# How a Minibinder Grips a Cupin Domain

The surface at stake here is a mixed one: an exposed strand lined with greasy and acidic side chains, then a patch where aromatic residues sit among charges of both signs. It belongs to a cupin type-2 domain-containing protein, a member of a family built around a compact β-barrel. An 81-residue minibinder covers it with a strand, a helix and its tail. Everything below, structures and binding effects alike, is computed; none of it has been measured.

Target sequence: MTVVTPDRMIVEEGSAENPCGPNQTLWISEAGGLTQFGAFIEILPAGSRSSIKHWHSAEDEMVFVLEGQITLVEGDTETLLKPGYAATFRAGDPTGHFLENRGEAATRCLVVGSRAPVDKITYPDHDRVCHRDRSLPSDIWTDGAGNPASSPYG

Starting binder sequence: MDDFLEIEFNFDDDGMDPDEILRRIRRWFRRNAGDMASYRRFFIHLNIRGRRFRLYPDGDEDALFDLLERILRRALSRRRF

Structure prediction before any mutation:
Amino acid sequence: MTVVTPDRMIVEEGSAENPCGPNQTLWISEAGGLTQFGAFIEILPAGSRSSIKHWHSAEDEMVFVLEGQITLVEGDTETLLKPGYAATFRAGDPTGHFLENRGEAATRCLVVGSRAPVDKITYPDHDRVCHRDRSLPSDIWTDGAGNPASSPYG
Amino acid sequence: MDDFLEIEFNFDDDGMDPDEILRRIRRWFRRNAGDMASYRRFFIHLNIRGRRFRLYPDGDEDALFDLLERILRRALSRRRF
Repeated sequence: MTVVTPDRMIVEEGSAENPCGPNQTLWISEAGGLTQFGAFIEILPAGSRSSIKHWHSAEDEMVFVLEGQITLVEGDTETLLKPGYAATFRAGDPTGHFLENRGEAATRCLVVGSRAPVDKITYPDHDRVCHRDRSLPSDIWTDGAGNPASSPYG
Repeated sequence: MDDFLEIEFNFDDDGMDPDEILRRIRRWFRRNAGDMASYRRFFIHLNIRGRRFRLYPDGDEDALFDLLERILRRALSRRRF
């Protein structure tokens, strides 16, 4: 599908057990059959977060604010992002990051992330590492010492 | 007025792989093809282990099942991207 209109985006609603709060994800990459990166519009209600604080060993990420204002937390720094602002996170940069809607209105962001065959995602505040191999059906989780552990998402 | 059908599939079993889920969905479509012929449009809700997806099929059956396979891989991997 070359043209992805809003009604053709794949709508994903977060699990009720999501520690980041409710969200809605409008998948563009899946609707268009893209494989080399993910691209979606993320809608975050007031109080919700984009993710648990993390960084990727092998995947670049970008966030572009479409509507509303959202707080970027990056290491010990907090920055308010406004419509037209972009945040970029290079693969291998160990500064953990996430976005949080601390306002009263929902935010809309375009989010893009590359898809490496193998990636390691570190969650510095949770003592967790996700070991991702996209040829496998699921991720493998450990703590920072490499011992088997559960996902921090539950 | 256009008639449409909302179809809901629910899969809560952690032991079910994507191929088995796809086979069950294909079987459902084959068994219900006659009933569905009275509808011009349909809308699919897919609930997999607490993750909820909504899609509006566009194209032939092959395009639909290619799309469903991509969604299932996402749902079972718990991947953000």

In the starting model, the binder's R51 to R54 run along the target's V11 to E13, mixing backbone pairing with salt bridges. Binder helix residues L67 and I71 cover the target's I10, while R70 and R74 reach E30. At the tail, R79 sits among the target's R132, R134 and D139, R80 pairs with E42, and F81 rests on F40. Each design below is compared with the running best at that point.

## 1. F81→L

Checked F81→L in silico; it looks like a wash, and the running best stays as it was. F81, at the binder's tail, packs on the target's F40, E61, V111, V112 and G113. L81 keeps only F40 from that group, but its backbone gains a hydrogen bond to R115. Leucine is smaller yet still greasy, which may be why the swap is tolerated. Elsewhere, the binder's R52 loses its salt bridge with E13.

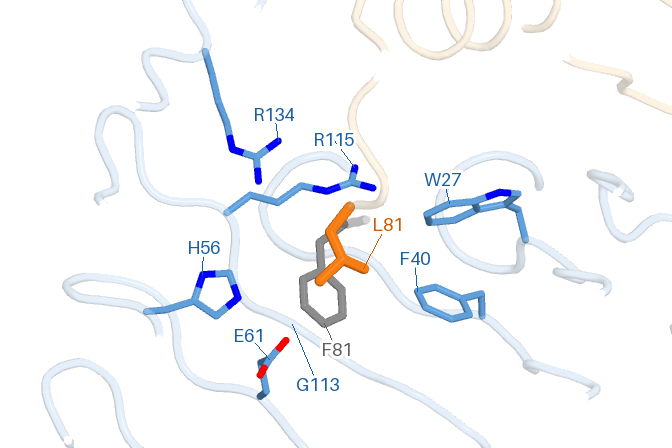
F81→L near the target's F40, E61 and R115, with the old side chain in gray, the new one in orange and the target's residues in blue. Each close-up shows one of several predicted models, with close polar atoms joined by dashes; a bond that most other predictions lack is treated as absent in the text.

## 2. D58→E

After D58→E, the predicted affinity for the target is about the same, so the change is not carried forward. D58 sits in a binder loop, where it packs on the target's R8 and forms a salt bridge with it. E58 does both as well. The likely reason is simple: both side chains are acidic, and either can answer an arginine.

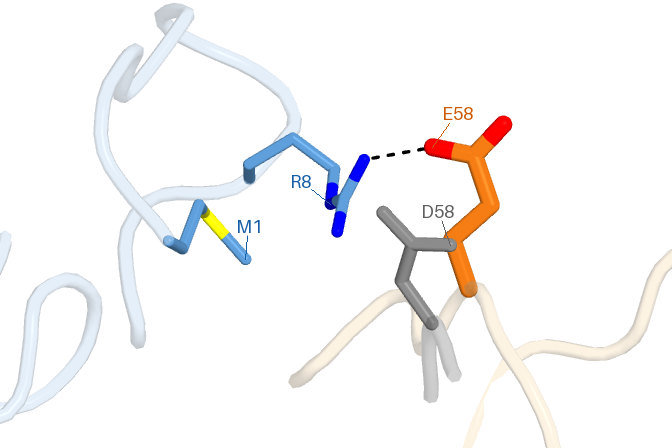
D58→E beside the target's R8 and M1.

## 3. R54→P, R70→K, R79→M and F81→D

Put simply, R54→P, R70→K, R79→M and F81→D together make this binder stick to the target just as before, by prediction. The running best is kept.

The contacts change a great deal. P54 loses the strand pairing with V11 and the salt bridge with E13. K70 hydrogen-bonds to the backbone of A31 instead of E30. M79 has only slight contact with the target's arginines, and D81 has no lasting partner. The whole binder also shifts, and D58 lets go of R8. R51 and F53 gain packing on E12 and I10, but the contacts don't really explain so even a result.

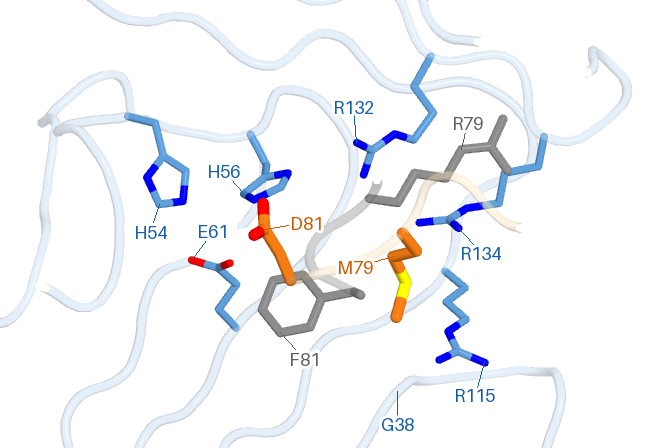
R79→M and F81→D, drawn with the target's E61, R115, R132 and R134.

## 4. G50→S

The predicted binding outcome for G50→S, with the running best as the point of comparison, is a wash, and the change is dropped. Residue 50 of the binder lies at the edge of the interface, brushing the target's G14 and S15 before and after. Serine adds a small polar group but no firm contact, which fits the flat result. Nearby, L55 picks up packing on I10 and F81 on G38.

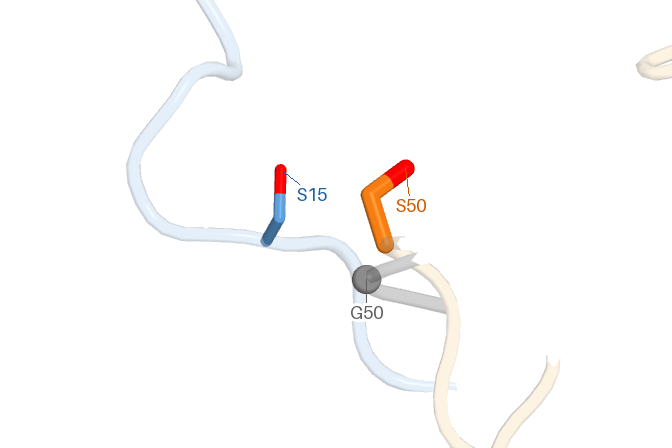
G50→S at the edge of the interface, near the target's S15.

## 5. R74→L

Checked R74→L in silico; it looks like a binder upgrade, and this design becomes the running best. R74, on the binder's third helix, packs on the target's W27 and forms a salt bridge with E30, but its positive charge also lies close to R115. L74 gives up the salt bridge and packs on W27 and E30. A greasy side chain suits a tryptophan, and losing the repulsion from R115 may help too. The gain comes even though R52 loses its salt bridge with E13.

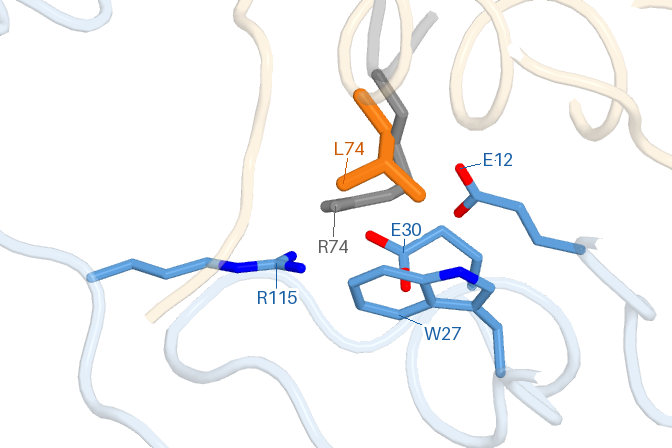
R74→L against the target's W27 and E30, with R115 close by.

## 6. R54→N, D58→E, S77→W and R80→Y

After R54→N, D58→E, S77→W and R80→Y, the predicted affinity for the target is about the same, and the running best stands.

N54 keeps the backbone pairing with V11 but loses the salt bridge with E13. E58 still holds R8. W77 now packs on R132 and R134, where S77 made only light contact with P137 and D139. Y80 gives up F40, the salt bridge with E42 and the hydrogen bond to the backbone of S50; it packs on I121 and Y153 instead, with a backbone hydrogen bond to H56. New packing may offset lost charge pairing, though four changes at once can't be separated.

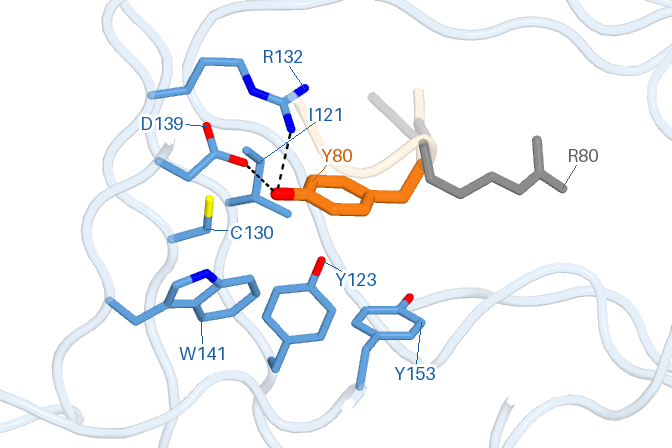
R80→Y among the target's I121, Y123 and Y153.

## 7. P18→D, D58→E, R79→I and F81→L

Put simply, P18→D, D58→E, R79→I and F81→L together make this binder stick to the target more tightly, by prediction. All four are carried forward.

The clearest new contacts are at position 79. R79 packs on the target's R134 despite their matching charges; I79 packs on I121, C130, R132 and W141, and its backbone hydrogen-bonds to R132. L81 keeps F40 and E61 and adds its own backbone bond to R132. E58 holds R8 as D58 did, and residue 18 touches nothing in either form. Trading a repelled charge for a greasy side chain may contribute, but the gain belongs to the set.

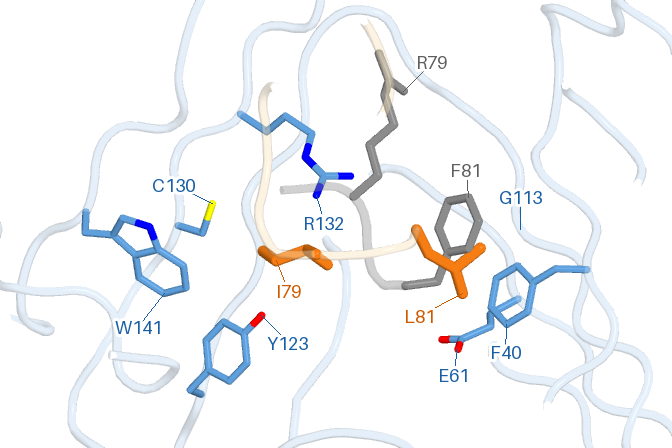
R79→I and F81→L, with the target's F40, C130, R132 and W141.

## 8. F53→Y, I79→N, R80→E and L81→V

The predicted binding outcome for F53→Y, I79→N, R80→E and L81→V, with the running best as the point of comparison, is a loss. None is kept.

Y53 holds E12 but loses I10. N79 leaves the I121 and W141 pocket for W27 and F40. R80 had bonded to T25 and the backbone of S50, packed on W27 and F40, and paired with E42; E80 instead meets H54, I121, Y123 and Y153. V81 trades E61 for V111. The binder shifts as a whole. An acidic residue cannot form a salt bridge with E42, a plausible part of the loss.

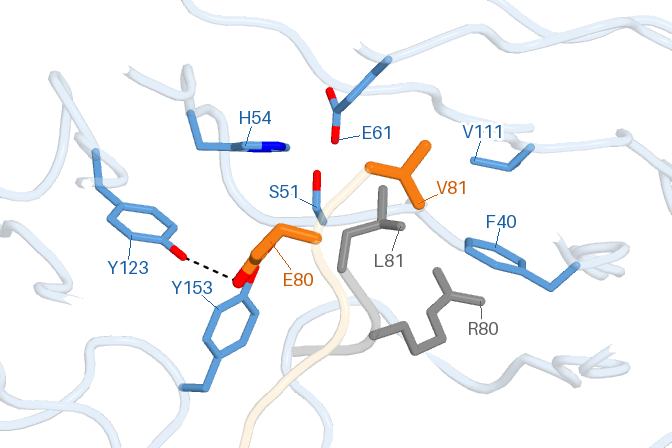
R80→E and L81→V near the target's F40, H54, Y123 and Y153, with the old binder laid onto the new pose.

## 9. I21→F, E58→D, R70→A and L76→A

Checked I21→F, E58→D, R70→A and L76→A in silico; the set looks like a wash, and the running best remains.

Residue 21 has no target contact in either form. D58 keeps the salt bridge with R8. A70 still packs on E30 but loses R70's hydrogen bond to that residue's backbone and its packing on G33. A76, on the same helix, still packs on P137, as L76 did. Elsewhere, L67 moves from I10 to A31, and R54 loses its salt bridge with E13. These losses have no obvious counterweight, so the contacts leave the even result unexplained.

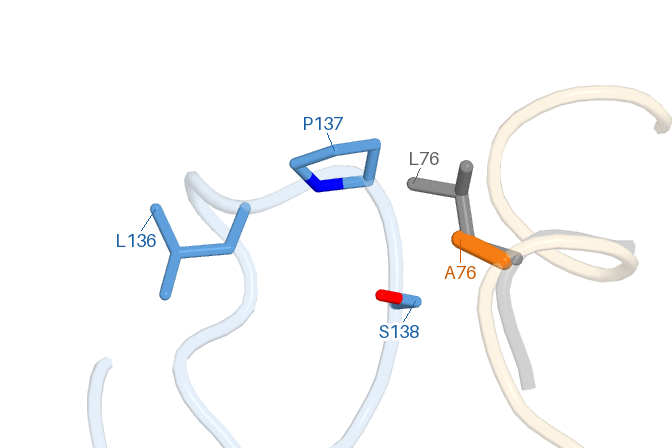
L76→A beside the target's L136, P137 and S138.

## 10. F53→G, R54→M, L74→M and I79→W

After F53→G, R54→M, L74→M and I79→W, the predicted affinity for the target is far lower, and the running best stays.

G53 has no side chain to cover I10 and E12. M54 keeps its pairing with V11 but not the salt bridge with E13. M74 moves from W27 and E30 to R115, and W79 leaves the I121 and W141 pocket for N18 and Y153. The pose shifts, and R70 loses E30. Lost greasy contact at several points probably matters, with no single change to blame.

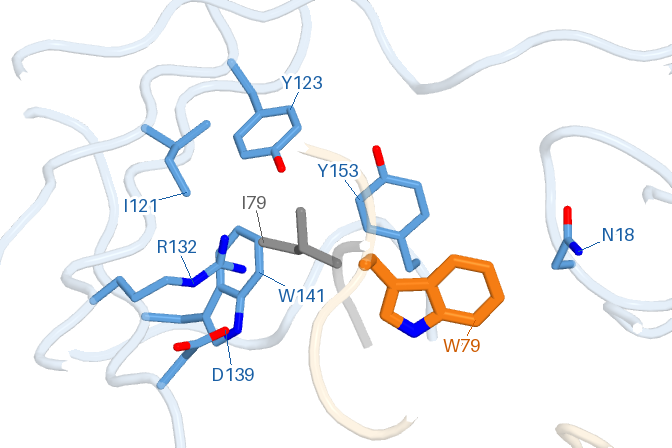
I79→W, drawn with the target's N18, I121, W141 and Y153.

## 11. R70→I

Put simply, R70→I makes this binder stick to the target less tightly, by prediction, so R70 stays. R70, on the third helix, hydrogen-bonds to the backbone of the target's E30 and packs on E30 and G33. I70 keeps only the packing on E30. Isoleucine's side chain cannot hydrogen-bond, a likely cause of the loss. E58 also stops packing on R8, and L76 on P137.

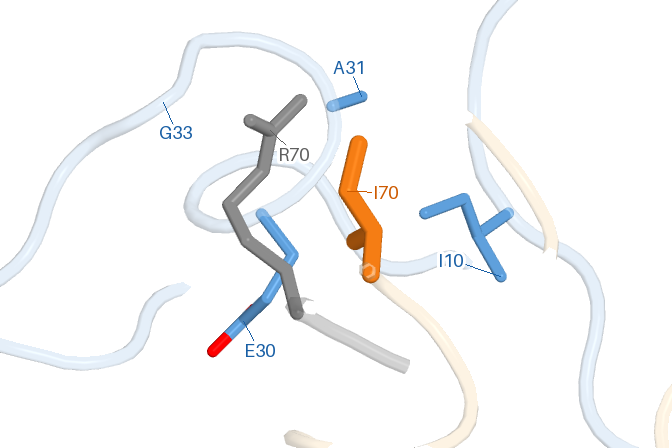
R70→I beside the target's E30 and G33.

## 12. R52→Q, F53→Y, L74→F and L81→I

The predicted binding outcome for R52→Q, F53→Y, L74→F and L81→I, with the running best as the point of comparison, is a heavy loss. The set is dropped.

Q52 keeps its backbone pairing with E13. Y53 gains a hydrogen bond to E12 but loses I10. F74 leaves W27 and E30 for R134. I81 gains packing on V63, L99 and V111, so the tail is not short of contacts. The pose shifts, however, and R70 loses E30 and G33. Lost grip along the helix may outweigh the gains at the tail.

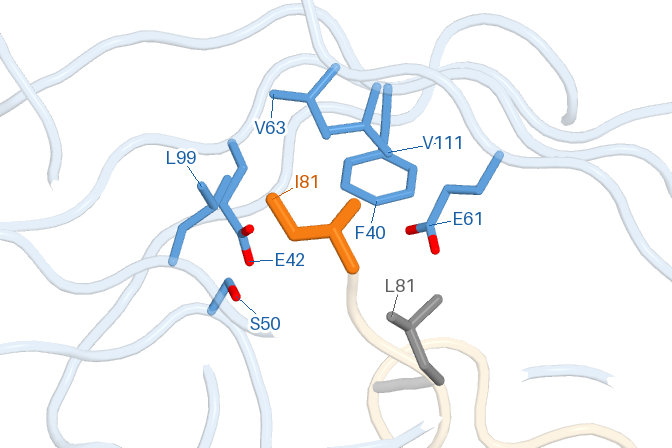
L81→I among the target's F40, E61, V63 and V111, with the old binder laid onto the new pose.

## 13. R54→Y, Y56→R, L67→Y and R80→L

Checked R54→Y, Y56→R, L67→Y and R80→L in silico; the set looks like a severe binder downgrade, and the running best holds.

Y54 keeps V11 and packs on E13 but has no salt bridge. R56 lies only lightly against D7 and R8, and Y67 still packs on I10. L80 packs on I121 alone, abandoning T25, W27, F40, E42 and S50. The binder shifts, and R70 loses E30. Leucine can replace neither the charge nor the hydrogen bonds of R80, which may account for part of the drop.

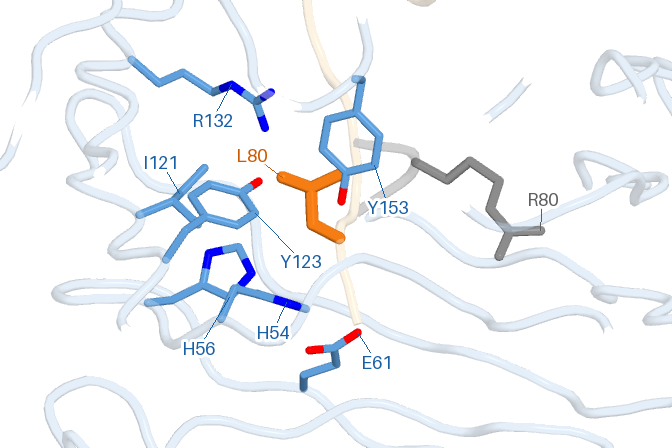
R80→L near the target's I121, Y123 and Y153, with the old binder laid onto the new pose.

## 14. R41→F

After R41→F, the predicted affinity for the target is about the same, and the change is not adopted. Residue 41, on the binder's second helix, has no target contact as arginine or as phenylalanine, which fits the flat result. The one difference is that Y56 now packs on R8.

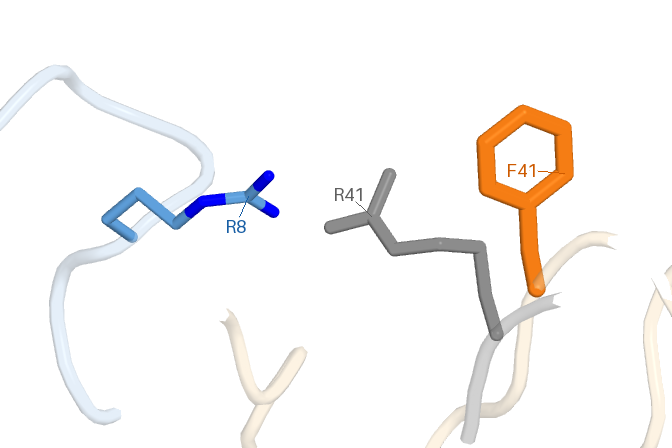
R41→F on the binder's second helix, with the target's R8.

## 15. L76→A

Put simply, L76→A makes this binder stick to the target more tightly, by prediction, and it becomes the running best. L76 packs on the target's P137; A76 only grazes P137, S138 and D139. Meanwhile, R73 gains a hydrogen bond to the backbone of R134, and L55 packs on I10. A smaller side chain may let its neighbours settle closer, though that is only a guess from size.

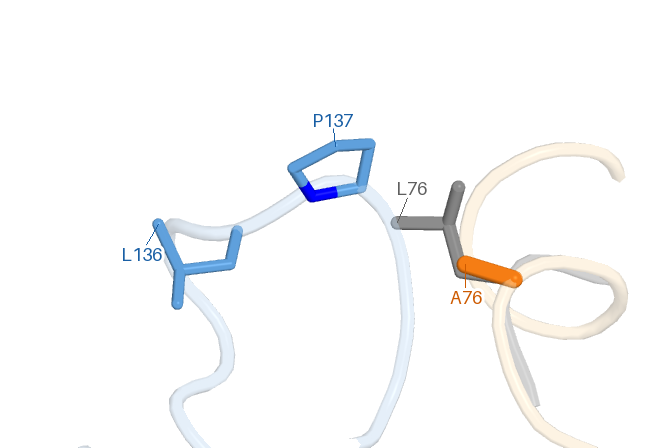
L76→A beside the target's L136 and P137.

## 16. R51→V, I71→N, A76→Y and R78→F

The predicted binding outcome for R51→V, I71→N, A76→Y and R78→F, with the running best as the point of comparison, is a very large loss. The running best is unchanged.

The model finds no dependable placement for this design, so there are no new contacts to read. What is at risk is clear from the old ones: R51's salt bridge with E12, I71's packing on I10, and R78's hydrogen bond to the backbone of G154. Valine cannot replace that charge, and asparagine is a poor match for a greasy neighbour, but the set doesn't show which change does the damage.

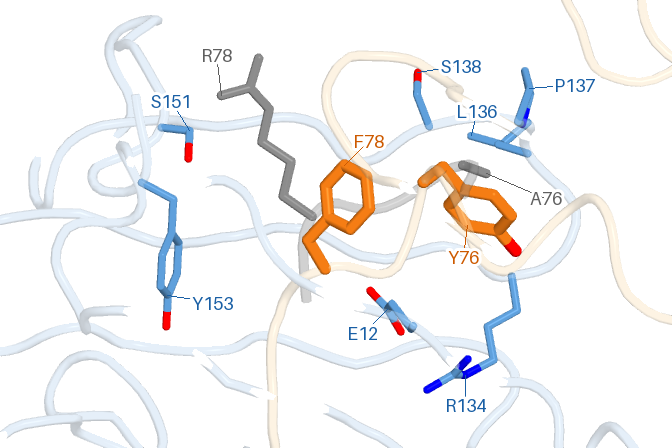
A76→Y and R78→F, with the target's E12, P137, S138 and Y153.

## The overall best

The design from section 15 is the overall best, predicted to bind far better than the start. It carries P18→D, D58→E, R74→L, L76→A, R79→I and F81→L.

Final binder sequence: MDDFLEIEFNFDDDGMDDDEILRRIRRWFRRNAGDMASYRRFFIHLNIRGRRFRLYPEGDEDALFDLLERILRLAASRIRL

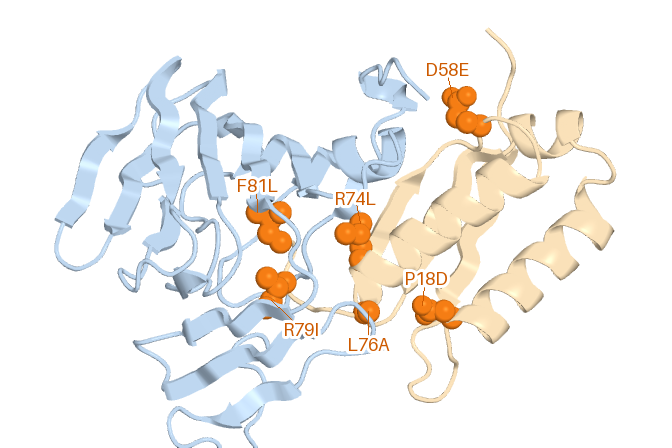
The whole final complex, with the target in pale blue, the binder in pale orange and the side chains that differ from the start as orange spheres.

## What this target wants from a binder

The predictions favor a strand that pairs with the target's V11 and E13, with basic residues facing E12 and E13 and a greasy one at 53 over I10. Designs that alter F53 all fare worse, but always alongside other changes. R54 is less certain, since sets replacing it range from even to far worse.

On the helix, L67 and I71 cover I10. Position 74 wants leucine against W27: it beats arginine on its own, while methionine and phenylalanine appear only in losing sets. Position 70 favors arginine over isoleucine, though lysine and alanine pass in mixed sets. Position 76 does better small.

At the tail, isoleucine at 79 suits the pocket around C130 and W141, and arginine at 80 answers E42. Glutamate and leucine at 80 come with losses, while tyrosine breaks even in company. Leucine serves at 81, and either acid at 58 can hold R8.

What to avoid, then, is positive charge crowding R115, R132 and R134, acid facing E42, and polar side chains where I10 or W141 wants a greasy partner.